# Mutating an antibody against a Leptospira anti-sigma factor antagonist

The target was an anti-sigma factor antagonist from Leptospira: MSGKERVVISLNYEVLNGDHENLRAFLNSHLEGSPSLVVLDLQEVQVLTSIALGALVAFANRLRSQGTRLETVNVSPKLLEIIKIVSLDQTLGIR

The starting binder was an antibody Fv, made of VH and VL chains: VH: EVQLVQSGAEVKKPGESLKISCKGSGYTFAYYSIGWVRQMPGKGLEWMGIIYLLNSFIRYSPSFQGQVTISADKSISTAYLQWSSLKASDTAMYYCARIDAGGRGLFAFDYWGQGTLVTVSS VL: QSVLTQPPSVSGAPGQRVTISCTGSSSNTEAFLDVHWYQQLPGTAPKLLIYGDDGRPSGVPDRFSGSKSGTSASLAITGLQSEDEADYYCQSLLGRSAVHVFGGGTKLTVL

Here is the predicted structure of the unmutated complex.
């Protein structure tokens, strides 16, 4: 039973605009192999709703409580500005 | 329907402490921010500070830093504004308002409480 | 020192168009983000009127419109009605310091 060392989760608006439970299930489905590092890829995303942002923060907090590292990559300049204004850049592991 | 309901009007004396409240309903309280706004009698709106409830981060206006304390209790969907020692110049209307840090309403104050009138006089 | 400057008052006759300006001045190191507008009817809490420079919340008539060019934003009210008599505030956020700033407010009088 080997897990992946590193898992990349590519987010898009189909997933982010779905209901909160579907987004949580989608995120959690990537943890089946007990990865040591999770990478959120926001290349296709320019805007997050407060509900989507809340789900991502809850996921980040779960990973931290389990000792799993989180990085978030390909964040647009405008979205990064928002994340920094609300002081969530460390929580989301912005790279 | 989104609602913010504030605690009732207060009549206080200088030097007294005060904590007023703002209870949110009709939305996921913890996903939004609550800002506090002062309006002195006959004057305009002044931003006092904000609490972002996703991480409990608090940011104060430079004009109000050290003058008030902002806090929240997410378990009862309530934000607070607090003075340790009121002054007569604190006589004003105080509003809470929801701030959406996401979507199209980027940092707009999209829903407002009814206001809490605080009167400080000897 | 960062401010949003509004005229103290504007007036118009019923049916006419008025505009309210909101002009920003900020430090060299940061600029204001999007501009929002609020209506405060006498004796009431403020209400969001325009968000994101030009967005209109559900329930706000289309005779209210917003625009922005450079450091200046404008609220336009067409078909002026007596119930539009209120105070109007612009508001924005300084992008680096995250300080929220309200304009000084504009009293609209319907003649």
């Amino acid at each position: 039973m080997s897990g992946k060392e590193r898992v990349v989760i590519s987010l898009n608006y189909e997933v982010l605009n779905g209901d909160h439970e579907n987004l949580r299930a989608f995120l959690n489905s990537h943890l089946e192999g007990s990865p040591s590092l999770v990478v959120l890829d926001l290349q296709e995303v320019q805007v997050l709703t407060s509900i989507a942002l809340g789900a991502l923060v809850a996921f980040a907090n779960r990973l931290r409580s389990q000792g799993t590292r989180l990085e978030t990559v390909n964040v647009s300049p405008k979205l990064l500005e928002i994340i920094k204004i609300v002081s969530l850049d460390q929580t989301l592991g912005i790279r | 329907e989104v609602q913010l309901v504030q605690s009732g009007a207060e009549v206080k004396k200088p030097g007294e402490s005060l904590k007023i409240s703002c209870k949110g309903s009709g939305y996921t309280f913890a996903y939004y921010s609550i800002g506090w706004v002062r309006q002195m009698p006959g004057k305009g709106l002044e931003w006092m500070g904000i609490i972002y409830l996703l991480n409990s981060f608090i940011r104060y206006s430079p004009s109000f830093q050290g003058q008030v304390t902002i806090s929240a209790d997410k378990s009862i969907s309530t934000a607070y504004l607090q003075w340790s020692s009121l002054k007569a110049s604190d006589t004003a209307m105080y509003y809470c308002a929801r701030i959406d840090a996401g979507g199209r309403g980027l940092f707009a104050f999209d829903y407002w409480g009814q206001g809490t009138l605080v009167t400080v006089s000897s | 020192q960062s401010v949003l400057t509004q005229p103290p008052s504007v007036s118009g006759a019923p049916g006419q168009r008025v505009t309210i300006s909101c002009t920003g001045s900020s430090s060299n190191t940061e600029a204001f983000l999007d501009v929002h507008w609020y209506q405060q009817l006498p004796g009431t809490a403020p209400k969001l009127l325009i968000y994101g420079d030009d967005g209109r919340p559900s329930g706000v008539p289309d005779r209210f419109s917003g625009s922005k060019s450079g450091t200046s934003a404008s609220l336009a009210i067409t078909g002026l009605q007596s119930e539009d008599e209120a105070d109007y505030y612009c508001q924005s956020l300084l992008g680096r310091s995250a300080v929220h700033v309200f304009g000084g407010g504009t009293k609209l009088t319907v003649l």

The site spanned two stretches of the target. One ran from a loop at Leu48 into a helix bearing Ser50, Ile51, Leu53 and Gly54, with His20 nearby. The other ran from a helix bearing Ile82, Ile85 and Val86 into a loop at Ser87 and Leu88. Numbering is sequential along each chain, rather than by an antibody scheme.

Every structure and every effect on binding described here was predicted by computer, not measured. Each step was made from, and compared with, the baseline: the best design up to that point.

## The heavy-chain loops over Ser50 and Val86

Step 1 combined VH Tyr31→Ser/Tyr52→Trp. Tyr31 had hydrogen-bonded to the target's His20 and rested against its Ile51 and Gly54, while Tyr52 lay against its Val86. Predicted binding was greatly reduced. The variant could not be placed reliably on the target, and this step alone could not say whether losing one ring or enlarging the other was responsible.

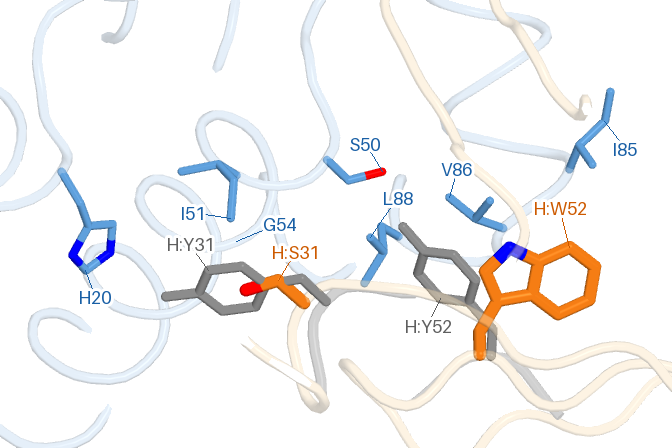
VH Tyr31→Ser/Tyr52→Trp, with old side chains in gray, new ones in orange, and target residues including His20, Ile51 and Val86 in blue. The close-ups each come from a single predicted structure, whose polar contacts are dashed; the text counts only contacts that most of the models share.

Step 2 made VH Tyr32→Lys/Tyr52→Arg, replacing rings that touched target Ser50 and Val86, respectively. The pair was predicted to weaken binding severely, and no dependable arrangement of the complex emerged. Burying a positive charge beside a valine is a plausible cost, although the two mutations were not separated.

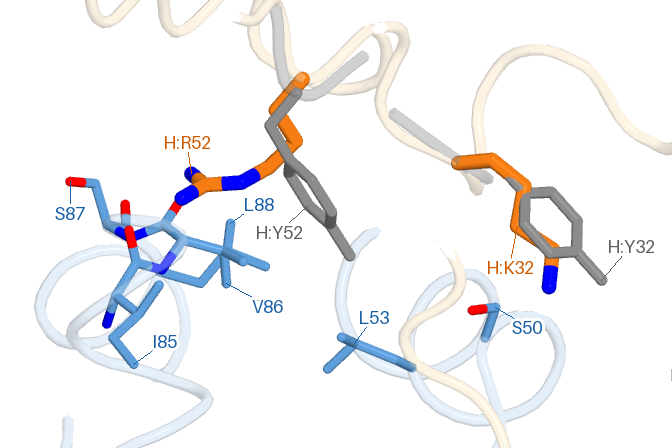
VH Tyr32→Lys/Tyr52→Arg laid onto the earlier design's pose, near target Ser50 and Val86.

Step 3 tried VH Phe57→Arg, at a CDR-H2 position whose ring leaned on target Ser87. This was expected to hurt binding badly. The antibody's position became uncertain, perhaps because a flexible, charged chain was a poor substitute for a flat surface against the target's loop.

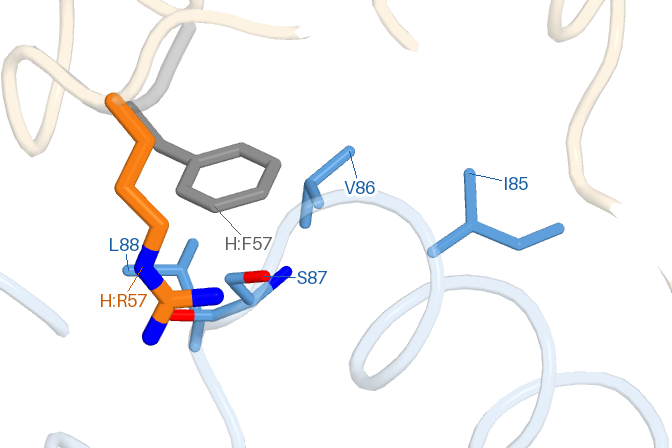
VH Phe57→Arg laid onto the earlier design's pose, beside target Ile85 through Leu88.

Step 4 took VH Tyr52→Trp by itself, changing the ring against target Val86. Predicted binding fell sharply, with no trustworthy pose. The larger indole probably did not fit the space that tyrosine occupied. This mutation alone was enough to produce a loss like that in step 1.

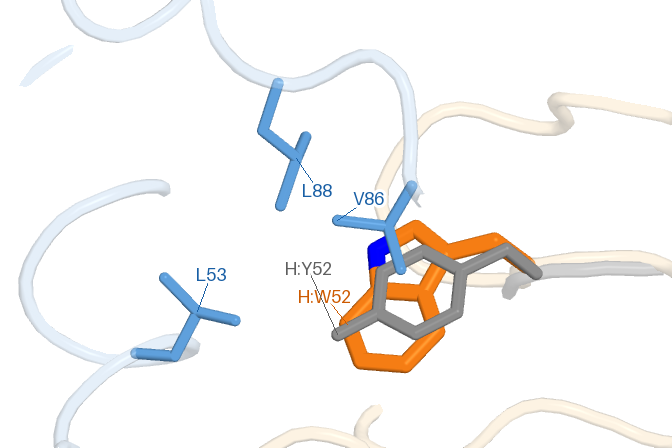
VH Tyr52→Trp with target Leu53, Val86 and Leu88.

Step 5 paired VH Tyr31→His/Phe107→Tyr. Tyr31 had met target His20, Ile51 and Gly54, and Phe107 in CDR-H3 had covered target Ile82, Ile85 and Val86. Binding was predicted to be much weaker, and the new contacts could not be read with confidence. A hydroxyl is costly to bury among aliphatic side chains, which may have mattered at VH 107, but the histidine could also have contributed.

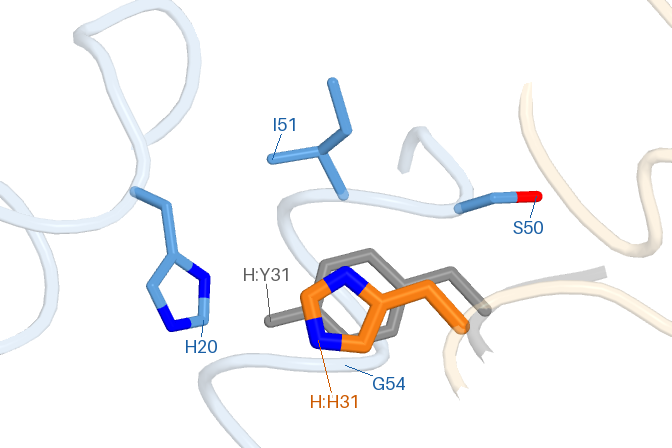
VH Tyr31→His with target His20, Ser50, Ile51 and Gly54.

Step 6 introduced VH Tyr32→Asn, where the CDR-H1 ring had sat against target Ser50. The result was a large drop in predicted binding and an unresolved placement. Asparagine may have been too short and polar to replace the ring's support. The starting design remained the baseline.

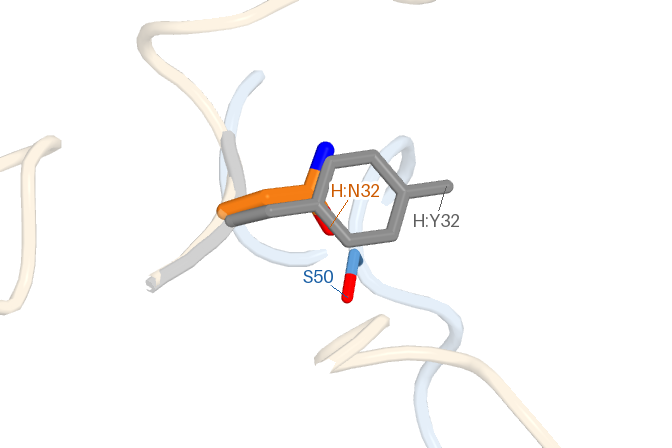
VH Tyr32→Asn laid onto the earlier design's pose, next to target Ser50.

## The CDR-H3 tip and the CDR-H2 turn

Step 7 made VH Arg104→Ile in CDR-H3, where the arginine had no persistent contact with the target. Predicted binding improved, and the variant became the baseline. The isoleucine made no lasting contact either, so the contacts did not explain the gain.

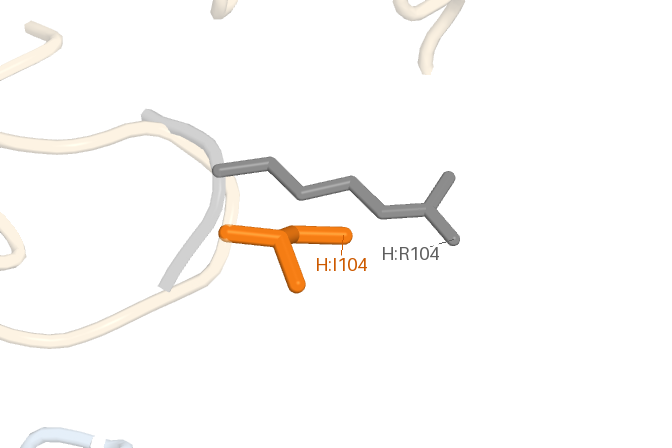
VH Arg104→Ile, with no target residue near enough to be drawn.

Step 8 tried VH Asn55→Trp. This CDR-H2 asparagine had hydrogen-bonded to the backbone of target Val86 and Ser87 and touched Leu88. The mutation was predicted to weaken binding greatly, and it left the bound geometry unclear. A position so close to the target's main chain probably had little room for an indole.

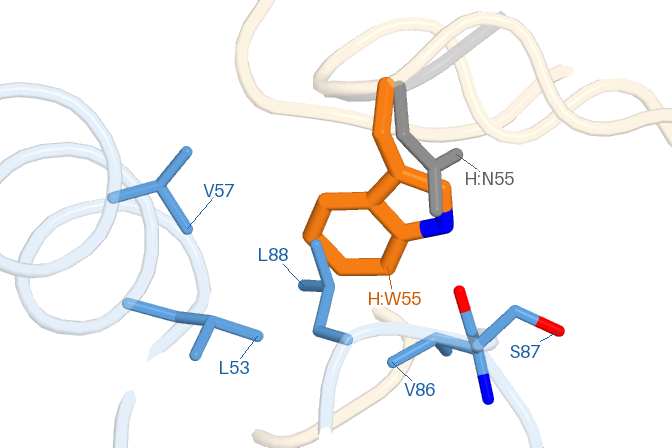
VH Asn55→Trp laid onto the earlier design's pose, among target residues including Val86, Ser87 and Leu88.

Step 9 tried VH Asn55→Ser, changing the same backbone-binding residue. It was expected to help binding and was carried forward with Ile104. Serine kept the hydrogen bond to the backbone of target Val86 and nestled against Ser87 and Leu88. Nearby, VH Tyr52 reached target Ile85 and VH Leu54 reached target Val57, while VH Tyr31 lost touch with target Ile51. The smaller side chain may have let CDR-H2 settle closer, a reading that also fits the tryptophan result.

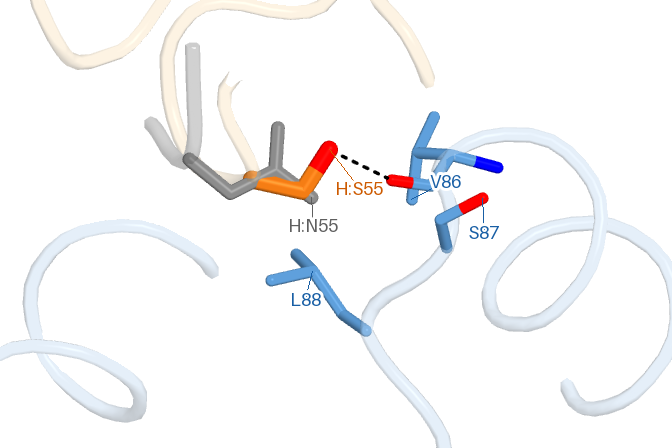
VH Asn55→Ser with target Val86, Ser87 and Leu88.

## The hydrophobic faces of the helices

Step 10 combined VH Tyr52→Phe/Leu54→Phe. In the baseline, Tyr52 touched target Ile85 and Val86, and Leu54 sat among target Leu53, Gly54, Val57 and Leu88. Predicted binding was far lower, and no convincing complex formed in the model. A rigid ring may have crowded the leucine's niche, or the tyrosine hydroxyl may have mattered; the pair left both possibilities open.

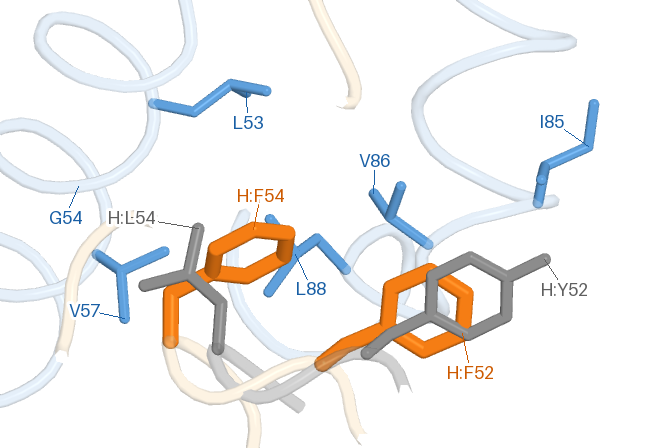
VH Tyr52→Phe/Leu54→Phe with target Leu53, Gly54, Val57, Ile85, Val86 and Leu88.

Step 11 made VH Phe107→Asp, replacing the ring over target Ile82, Ile85 and Val86. This was expected to hurt binding severely. The aspartate held no stable contact with the target. VL Leu33 now touched target Glu81, and VL Asp34 formed a salt bridge with target Lys78, but these did not compensate. The likely cause was that a short, charged side chain could not cover the hydrophobic patch.

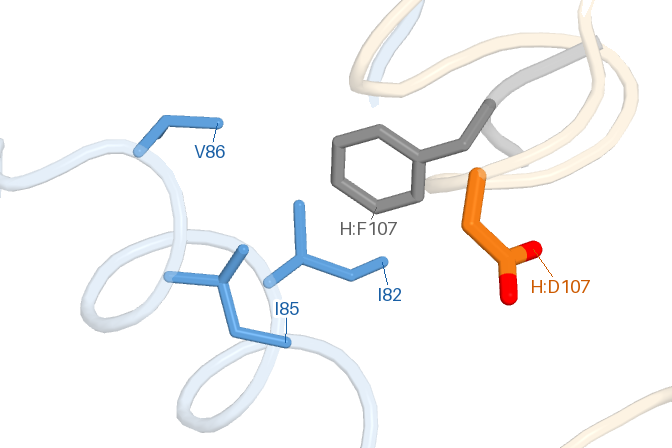
VH Phe107→Asp with target Ile82, Ile85 and Val86.

## The CDR3 loops of both chains

Step 12 joined VH Gly103→Arg/VL Gly95→Arg. The VH glycine had made a backbone-to-backbone hydrogen bond with target Leu48, and the VL glycine had only grazed target Glu81 and Ile85. Predicted binding was greatly improved, and both mutations entered the baseline.

VL Arg95 formed a salt bridge with target Glu81, and VH Arg103 lay against target Val47. The main-chain bond to target Leu48 passed to VH Ile104, which also packed against that leucine. Meanwhile, VH Tyr52 let go of target Ile85, and VH Leu106 of target Ile82. Both the new charge pair and a reseated CDR-H3 could have helped, but neither mutation was tested alone.

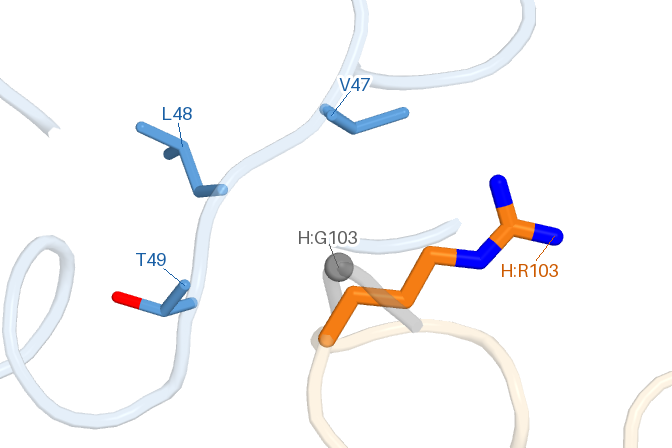
VH Gly103→Arg with target Val47, Leu48 and Thr49.

Step 13 made VH Tyr52→Leu/Ile104→Trp. Tyr52 touched target Val86, while Ile104, besides its backbone bond, now fitted against target Leu48, Ser50, Leu53, Leu79 and Ile82. The pair was predicted to weaken binding sharply.

Leucine still reached target Val86, but the tryptophan found no consistent contact, and VH Arg103 came away from target Val47. The backbone of VH Ala101 gained a hydrogen bond to target Ser50, and VH Leu106 and Phe107 picked up target Ile82. This suggested that CDR-H3 had rearranged around a residue too bulky for the isoleucine's place, although losing the tyrosine may also have cost something.

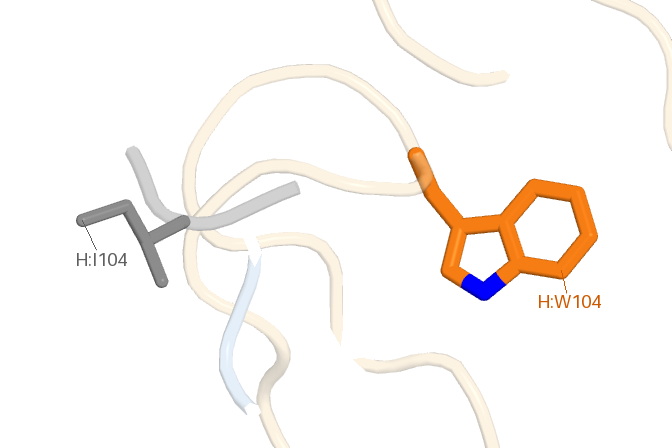
VH Ile104→Trp, with the old binder laid onto the new pose and no target residue close enough to draw.

Step 14 tried VH Tyr52→Ile/Ile104→Gln, again changing the residues against target Val86 and the patch around Leu48. Predicted binding dropped steeply. VH Ile52 retained the Val86 contact and VL Arg95 added packing against target Glu81, but the glutamine did not stay engaged with the target. A polar amide probably suited that largely hydrophobic patch poorly, though its effect could not be separated from the change at VH 52.

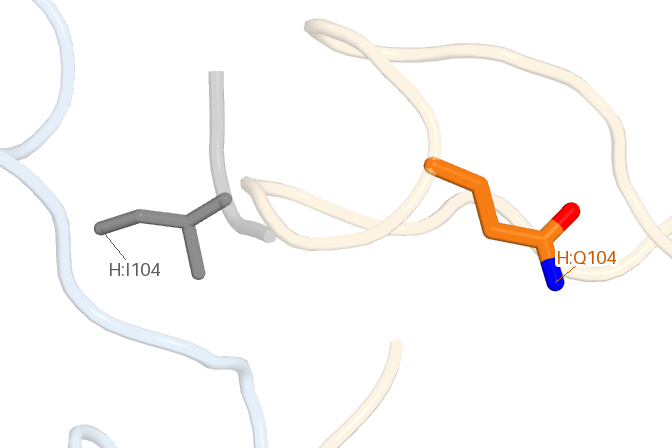
VH Ile104→Gln, with the old binder laid onto the new pose and no target residue within drawing range.

## The contacts at His20 and Ser87

Step 15 isolated VH Tyr31→Ser. The tyrosine had hydrogen-bonded to target His20 and lain against His20, Ile51 and Gly54. Predicted binding was essentially unchanged, and the baseline kept its tyrosine. Serine only brushed target Ser50, Ile51 and Gly54, and VH Leu54 lost target Val57. Despite looking well connected, Tyr31 apparently added little in this design, which is consistent with Trp52 having driven the loss in step 1.

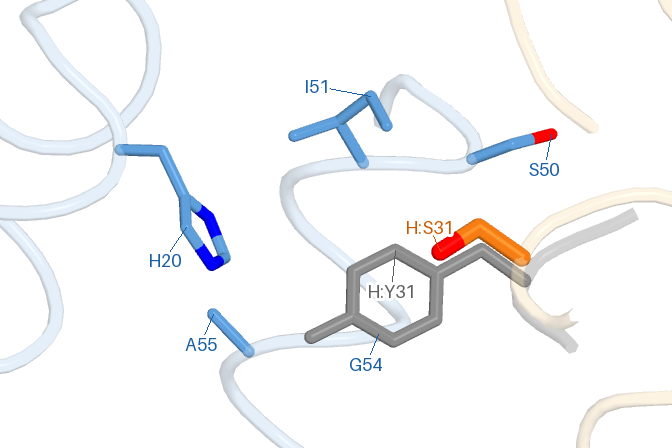
VH Tyr31→Ser with target His20, Ser50, Ile51, Gly54 and Ala55.

Step 16 repeated VH Phe57→Arg on the current baseline, where the ring still rested on target Ser87. Predicted binding was reduced, though less drastically than in step 3, and the mutation was not kept. This time the arginine both touched Ser87 and hydrogen-bonded to it. That bond may not have repaid the cost of ordering a flexible side chain and partly stripping its water. Contacts gained elsewhere since step 3 may have softened the loss.

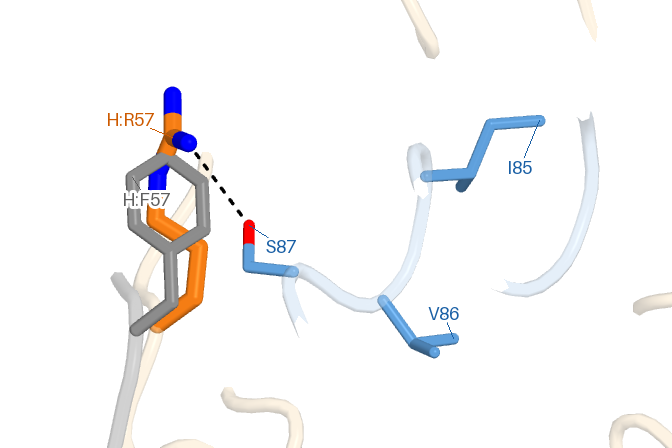
VH Phe57→Arg with target Ile85, Val86 and Ser87.

## The whole interface

The best design was the one from step 12, carrying VH Asn55→Ser/Gly103→Arg/Arg104→Ile and VL Gly95→Arg. Its predicted binding was far stronger than that of the starting antibody.

Its sequence was: VH: EVQLVQSGAEVKKPGESLKISCKGSGYTFAYYSIGWVRQMPGKGLEWMGIIYLLSSFIRYSPSFQGQVTISADKSISTAYLQWSSLKASDTAMYYCARIDAGRIGLFAFDYWGQGTLVTVSS VL: QSVLTQPPSVSGAPGQRVTISCTGSSSNTEAFLDVHWYQQLPGTAPKLLIYGDDGRPSGVPDRFSGSKSGTSASLAITGLQSEDEADYYCQSLLRRSAVHVFGGGTKLTVL

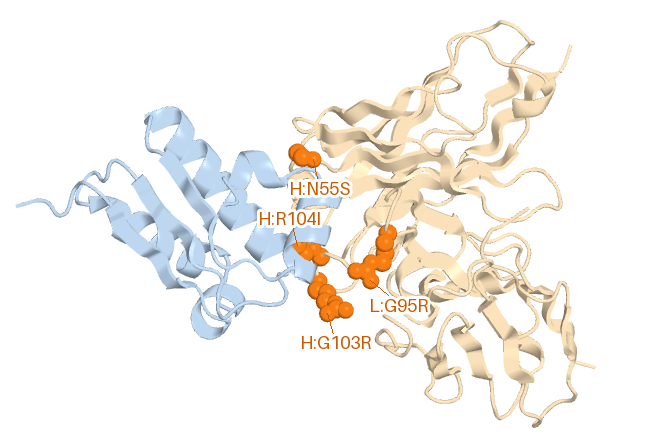
The whole final complex, with the target in pale blue, the binder in pale orange, and side chains that differ from the start as orange spheres.

Against this target, the predictions favor hydrophobic side chains of well-matched size: VH Phe107 over target Ile85 and Val86, VH Leu54 among target Leu53, Val57 and Leu88, and VH Ile104 beside target Leu48, Leu79 and Ile82. They also favor keeping the rings of VH Tyr32, Tyr52 and Phe57 against target Ser50, Val86 and Ser87, respectively. The evidence for Leu54 comes only from a paired mutation, and VH 31 tolerated serine in the best design.

Around that packing, they favor a small hydrogen-bonding residue at VH 55 facing the backbone of target Val86, and a CDR-H3 main chain that can pair with target Leu48. Arginines at VH 103 and VL 95, meeting target Val47 and Glu81, are favored as a pair. The predictions argue against tryptophan at VH 52 or 55, aspartate at VH 107, asparagine at VH 32 and arginine at VH 57. Less certainly, they also argue against very bulky or polar replacements for VH Ile104.